# Side-chain replacements in a minibinder against an FMN reductase-like protein

The target is an NADPH-dependent FMN reductase-like domain-containing protein from Bacillales.

Target sequence: MHITLIAGSNRHHAISTSILRYIENLLKSNNIPVSFIDLAAVQLPLFSPDSEVVPKEAELLITSVEHADGIILGTPEYHGSISGTLKNALDYLDNRHVAGKPFLTVSSAGGPLGVSSLLHLQSIIRNLHGIHCPEWISVGEGQSIFDPNGLPQDKEILGRIDQAVERFIALVKKLGHDSKHSEKVMMET

Starting binder: DEDEDEEEREAFRRLVSAAFAFRAKVFEEEEEGDGENVEELKKIADELMDAAYNFYRRRRRRR

A model of the two together, with the target as the first chain:
Amino acid sequence: MHITLIAGSNRHHAISTSILRYIENLLKSNNIPVSFIDLAAVQLPLFSPDSEVVPKEAELLITSVEHADGIILGTPEYHGSISGTLKNALDYLDNRHVAGKPFLTVSSAGGPLGVSSLLHLQSIIRNLHGIHCPEWISVGEGQSIFDPNGLPQDKEILGRIDQAVERFIALVKKLGHDSKHSEKVMMET
Amino acid sequence: DEDEDEEEREAFRRLVSAAFAFRAKVFEEEEEGDGENVEELKKIADELMDAAYNFYRRRRRRR
Repeated sequence: MHITLIAGSNRHHAISTSILRYIENLLKSNNIPVSFIDLAAVQLPLFSPDSEVVPKEAELLITSVEHADGIILGTPEYHGSISGTLKNALDYLDNRHVAGKPFLTVSSAGGPLGVSSLLHLQSIIRNLHGIHCPEWISVGEGQSIFDPNGLPQDKEILGRIDQAVERFIALVKKLGHDSKHSEKVMMET
Repeated sequence: DEDEDEEEREAFRRLVSAAFAFRAKVFEEEEEGDGENVEELKKIADELMDAAYNFYRRRRRRR
């Protein structure tokens, strides 16, 4: 089992990125291999359907997603939606890369708890033929999950994150078994 | 051959994962302001990304 995490913020110390780093550590402590893609550190060119060449960073992103059994997306909420950086990364994907794969979504809002970005991700994932995990993670600006040293401060929110991740992994295990079986049969014929 | 193909896929996943992880680490060092070697680290991160990409291209040629 391999999980790819994509941090959709384009700034340092983003709350959504910190949540994904917490999830990364939780997965590693359960012996689950992870790939962590920080889009702030990866300069993806703007997607263009007219381009004949896929940039190397985009090819490696596509491959990391394609080889993953499950995908976790994190984003700040900008103007009631996902970051432009995350949307650009998702524009390089199509159903060949992600169809039938489970997605867990994470949003951090600058004000009241914003679920608009999570609804937009649900729509994007559906259009890519991915499986949106029924659980999602939404954190508002007034919620301090971690102290400045990265130590947990809010057990209730962390408990919700742990439970959402647990249910996501259970979904990945079930779907990943079926996916590996299908790939194996295809390669043998 | 199934075990060999699985080992090759896992090795490739680890290479790509390492390439992204190192670039993320360099980004963090750049922000903290004490990275006297930041430009050298950026070069190494680019070389690792290129190595992952070149390995990816060779796998696609064999298919």

All structures and binding changes described here come from computation, not experiment.

## R13F

Would the R13F variant be predicted to bind less well than the starting binder?

Result: No, it is predicted to bind better and becomes the running best. In the binder's first helix, Phe13 keeps arginine's contacts with target His2 and His67 and adds Ser35. An aromatic ring probably suits this histidine-flanked patch better than a flexible, charged chain.

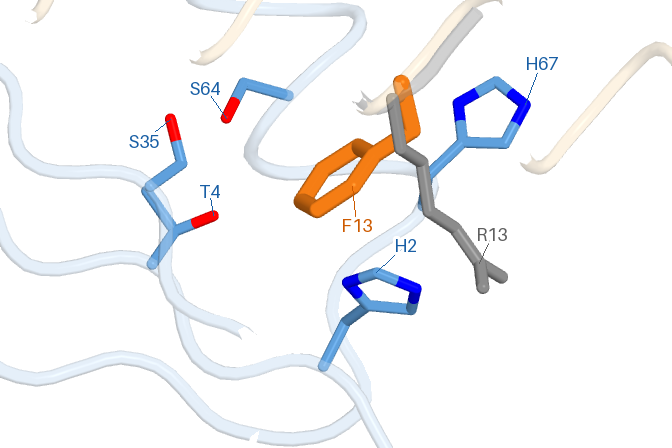
R13F beside target His2, Ser35 and His67, with the old side chain gray, the new one orange and target residues blue. Only one of the repeated predictions is pictured each time, with dashes for its possible hydrogen bonds; the text counts only contacts that most of the models share.

## R23A and R57M

What is the expected binding outcome of R23A with R57M?

Result: Probably diminished binding, so neither is kept. Binder Arg23 rests against target Ala41 and Val42, which alanine hardly reaches here. Position 57, in the second helix, makes no lasting contact either way, but neighboring Tyr56 loses target Glu59. Which change matters is unclear.

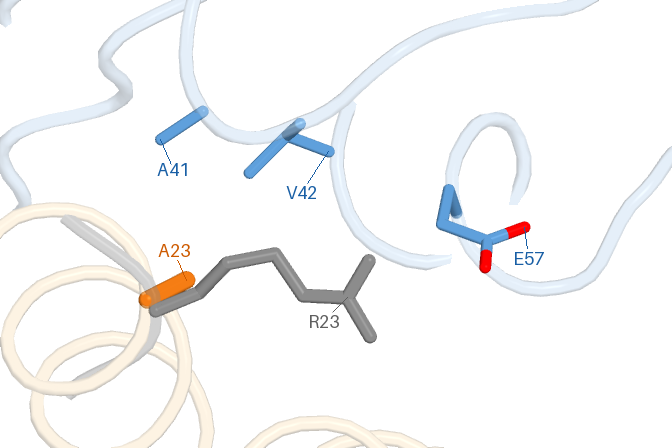
R23A near target Ala41, Val42 and Glu57.

## S17V

Is S17V expected to enhance or reduce affinity?

Result: It is expected to reduce it sharply and is discarded. Ser17, in the binder's first helix, hydrogen-bonds to target Ser35; with valine, no reliable bound structure emerges. A branched, nonpolar side chain cannot make that bond and may crowd the site.

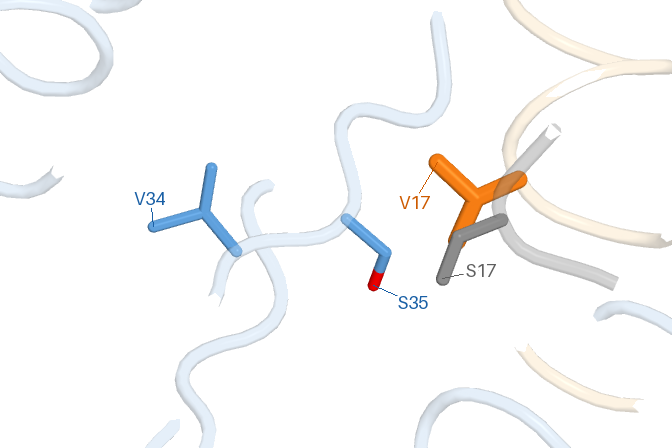
S17V beside target Val34 and Ser35.

## F13L

True or false: relative to the running best, F13L is predicted to favor binding.

Result: False; predicted binding is about the same, and Phe13 stays. Leucine still touches target His2 and His67, though not Ser35, suggesting that a sizable hydrophobic group serves here without being aromatic.

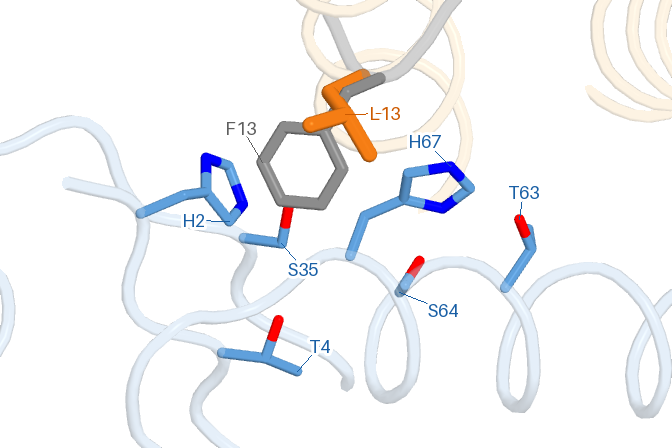
F13L among target His2, Ser35 and His67.

## E10S, S17Y, E28W and E32Y

Is combining E10S, S17Y, E28W and E32Y bad news for predicted binding?

Result: Yes, very bad news, and all are dropped. The original residues contact target His2, Ser35, Arg21 and His13, respectively, whereas the variant cannot be placed with confidence. Crowding by binder Tyr17 or loss of Glu28's salt bridge could contribute, but neither is tested alone.

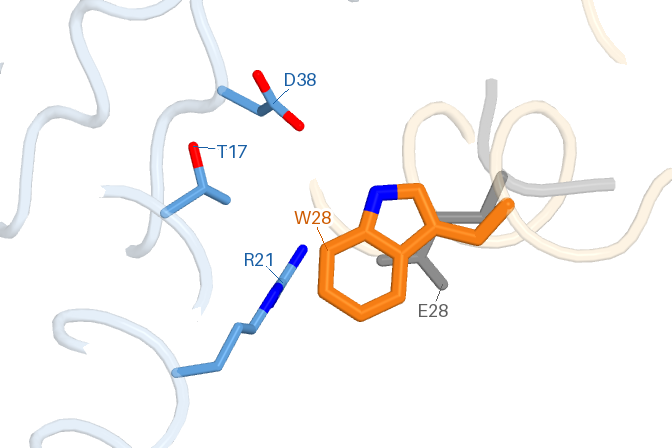
E28W near target Thr17, Arg21 and Asp38, with the variant laid onto the earlier design's pose.

## R9K, S17N, E31M and R57M

Does the variant with R9K, S17N, E31M and R57M show enhanced predicted affinity over the running best?

Result: Yes, predicted affinity is enhanced, and all four carry forward. Binder Lys9, Asn17 and Met31 still touch target His67, Ser35 and His12, respectively, although hydrogen bonds at 17 and 31 are absent from this model. Met57 has no steady partner. These contacts do not explain the gain.

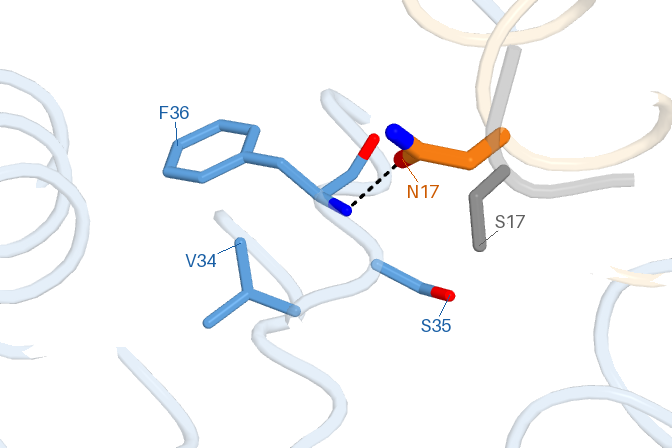
S17N beside target Val34, Ser35 and Phe36.

## F22L and Y56E

Would the variant with F22L and Y56E be expected to bind less well than the running best?

Result: No, it is expected to bind better, and both are kept. Binder position 22 has no stable target contact before or after. In the second helix, Glu56 retains target Thr63 but gives up tyrosine's contacts with Glu59 and Leu60. Binder Phe12 gains target His67, so the helices may settle differently, but neither replacement can be credited alone.

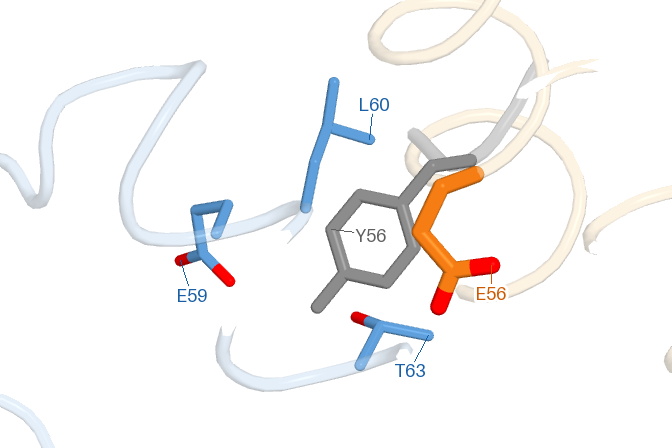
Y56E near target Glu59, Leu60 and Thr63.

## K9R, N17S, E28K and R59K

What binding outcome is expected from K9R, N17S, E28K and R59K together?

Result: Probably diminished binding, so the running best stands. Binder Arg9 adds hydrogen bonds and a salt bridge to target Asp69, while positions 28 and 59 stay marginal. However, Ser17 lacks the hydrogen bond that Asn17 now makes to target Ser35, and binder Phe13 loses target Ser64 and His67. The new polar contacts may not repay those losses.

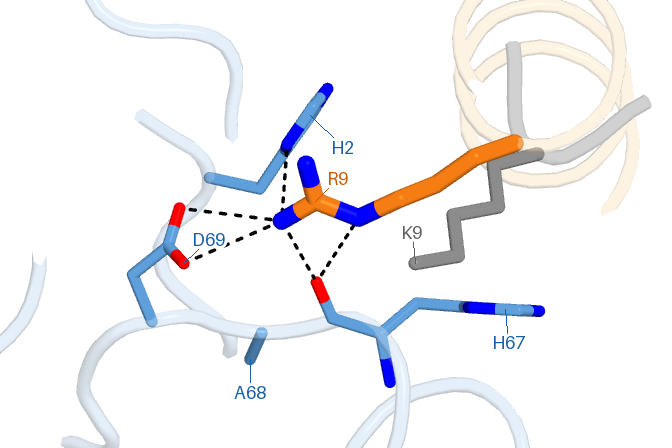
K9R beside target His2, His67 and Asp69.

## F20L

Is F20L expected to be affinity-enhancing or affinity-reducing?

Result: It is expected to be reducing, and Phe20 stays. From the binder's first helix, the ring spans target Ile37, Val42 and Leu60; leucine reaches only Ile37. This hydrophobic patch apparently needs the larger side chain to cover it.

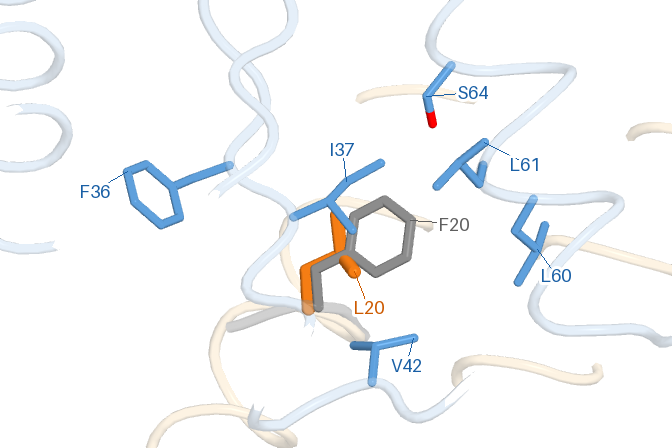
F20L among target Ile37, Val42 and Leu60.

## F12N and R23L

True or false: F12N with R23L would favor modelled binding relative to the running best.

Result: False; modelled binding is strongly disfavored, and both are rejected. Binder Phe12 lies against Leu60, Thr63 and His67 on a target helix, which the smaller, polar asparagine only grazes. Leu23 scarcely reaches target Ala41 and Val42. Losing the ring is a plausible cause, though it is not isolated.

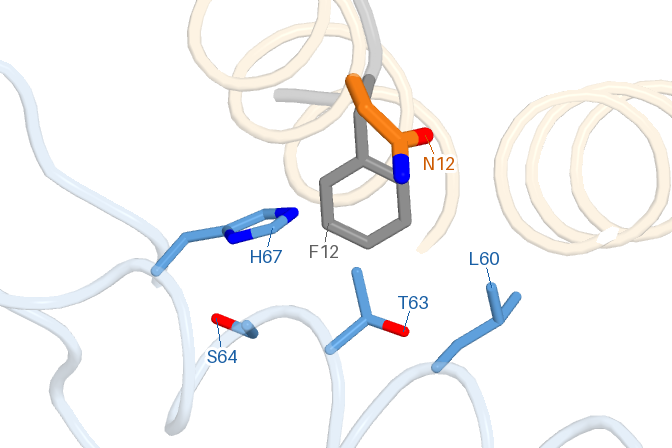
F12N facing target Leu60, Thr63 and His67.

## R23A and V26A

Are R23A and V26A together bad news for predicted binding?

Result: No, they are good news, and both join the running best. Binder Ala23 keeps target Ala41 but loses Val42, which binder Met49 picks up. Position 26 has no steady contact either way, and binder Asp46 gains a salt bridge to target Lys56. Since R23A fares worse alongside R57M in an earlier design, its effect may depend on the surrounding sequence, or V26A may supply the gain.

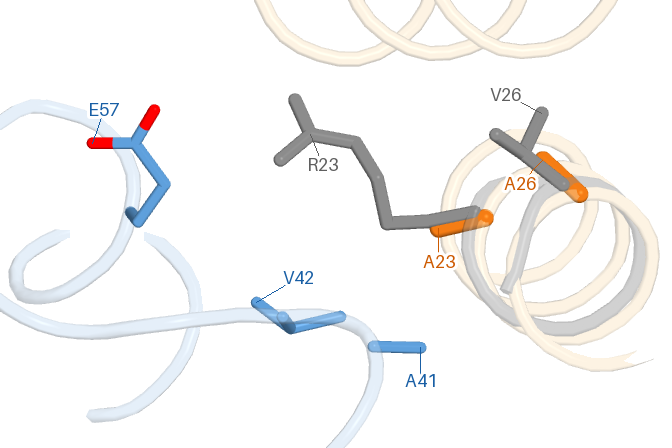
R23A and V26A with target Ala41, Val42 and Glu57.

## F13R, N17S, F27A and M49F

Does the variant with F13R, N17S, F27A and M49F show higher computed affinity than the running best?

Result: No, computed affinity is greatly diminished, and none is kept. Binder Arg13 trades target Ser64 and His67 for Pro33 and Val34, and Ser17 loses asparagine's hydrogen bonds. Ala27 surrenders the ring's packing against target His12, Ala40 and Ala41, while Phe49 keeps methionine's partners. Several losses along the first helix probably add up.

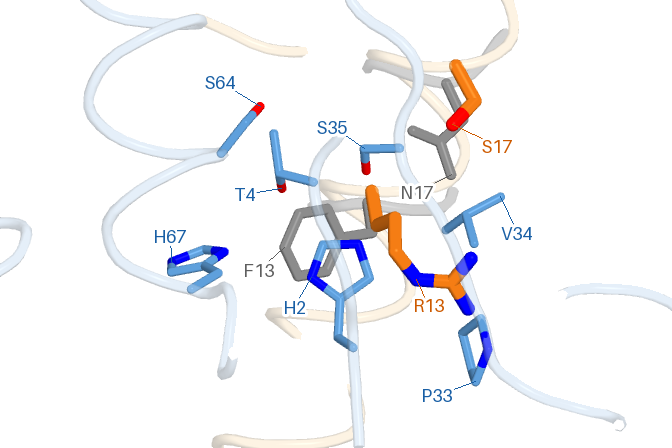
F13R and N17S near target His2, Val34, Ser35 and His67.

## N17Q

Would the N17Q variant be predicted to bind less well than the running best?

Result: Yes, far less well by prediction, so Asn17 stays. Asparagine hydrogen-bonds to target Ser35 and the Val34 backbone, whereas glutamine merely brushes Val34. The amide is the same, but one extra methylene probably carries it out of bonding position.

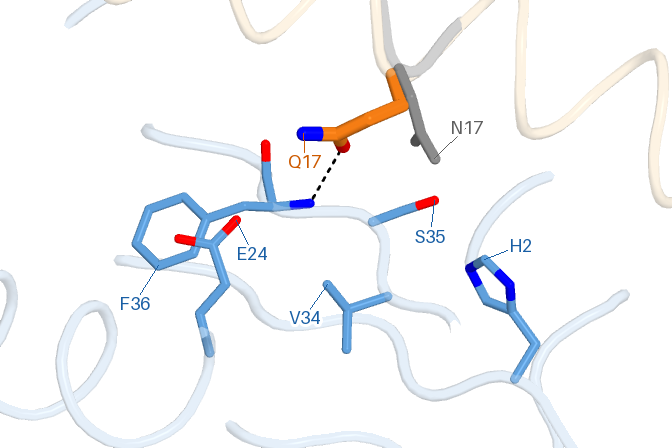
N17Q beside target Val34, Ser35 and Phe36.

## M31N and E56Y

What is the expected effect on binding of M31N with E56Y?

Result: Probably diminished binding, and neither carries forward. Binder Asn31 still touches target His12, and Tyr56 keeps glutamate's Thr63 contact and His67 hydrogen bond while adding packing against His67. Binder Arg60 loses its hydrogen bond to target Thr63, but Glu32 gains bonds elsewhere, so the contacts offer no clear explanation.

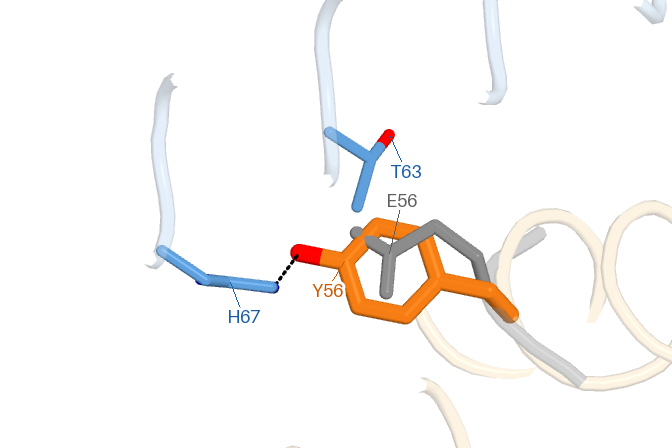
E56Y beside target Thr63 and His67.

## F27Y

Is F27Y expected to raise or lower affinity?

Result: It is expected to do neither, and Phe27 stays. Tyrosine preserves the packing against target His12, Ala40 and Ala41 and adds a hydrogen bond to the His12 backbone. That bond may only repay the cost of taking the hydroxyl out of water.

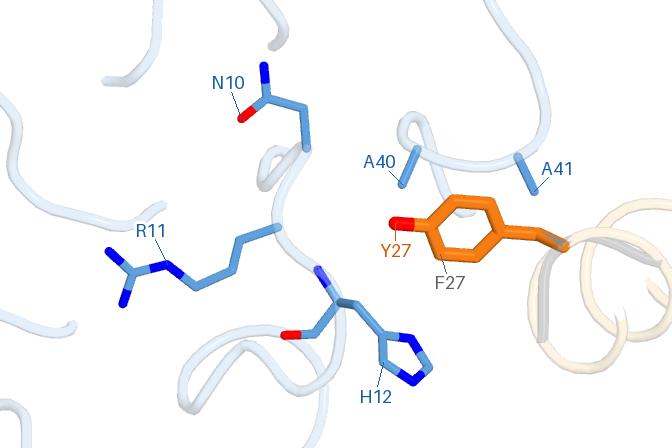
F27Y against target His12, Ala40 and Ala41.

## What this target wants from a binder

The overall best design carries R9K, R13F, S17N, F22L, R23A, V26A, E31M, Y56E and R57M. It is predicted to bind far better than the start, with a confidently modelled interface.

Final binder: DEDEDEEEKEAFFRLVNAAFALAAKAFEEEMEGDGENVEELKKIADELMDAAYNFEMRRRRRR

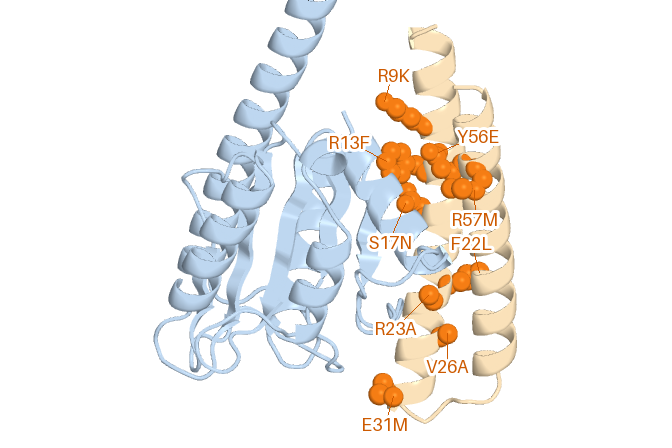
The final complex, with the target pale blue, the binder pale orange and side chains that differ from the start as orange spheres.

The predictions favor a largely hydrophobic face on the binder's first helix: phenylalanine or leucine at 13 by target His2 and His67, phenylalanine at 20 over Ile37 and Val42, and phenylalanine or tyrosine at 27 against the His12 and Ala40 loops. Binder Phe12 probably belongs in this set. Within that face, position 17 calls for a short polar side chain, such as asparagine, beside target Val34 and Ser35.

On the second helix, the favored design sets Met49 against target Leu60, Asp46 and Asp50 by Lys56, and Arg60 by Glu59, though none is tested alone. Glutamate is favored over tyrosine at 56, on evidence from paired replacements only.

The predictions argue against arginine at 13, valine or glutamine at 17, and leucine at 20, and less directly against removing the rings at 12 and 27. Added hydrogen bonds or salt bridges do not guarantee better predicted binding.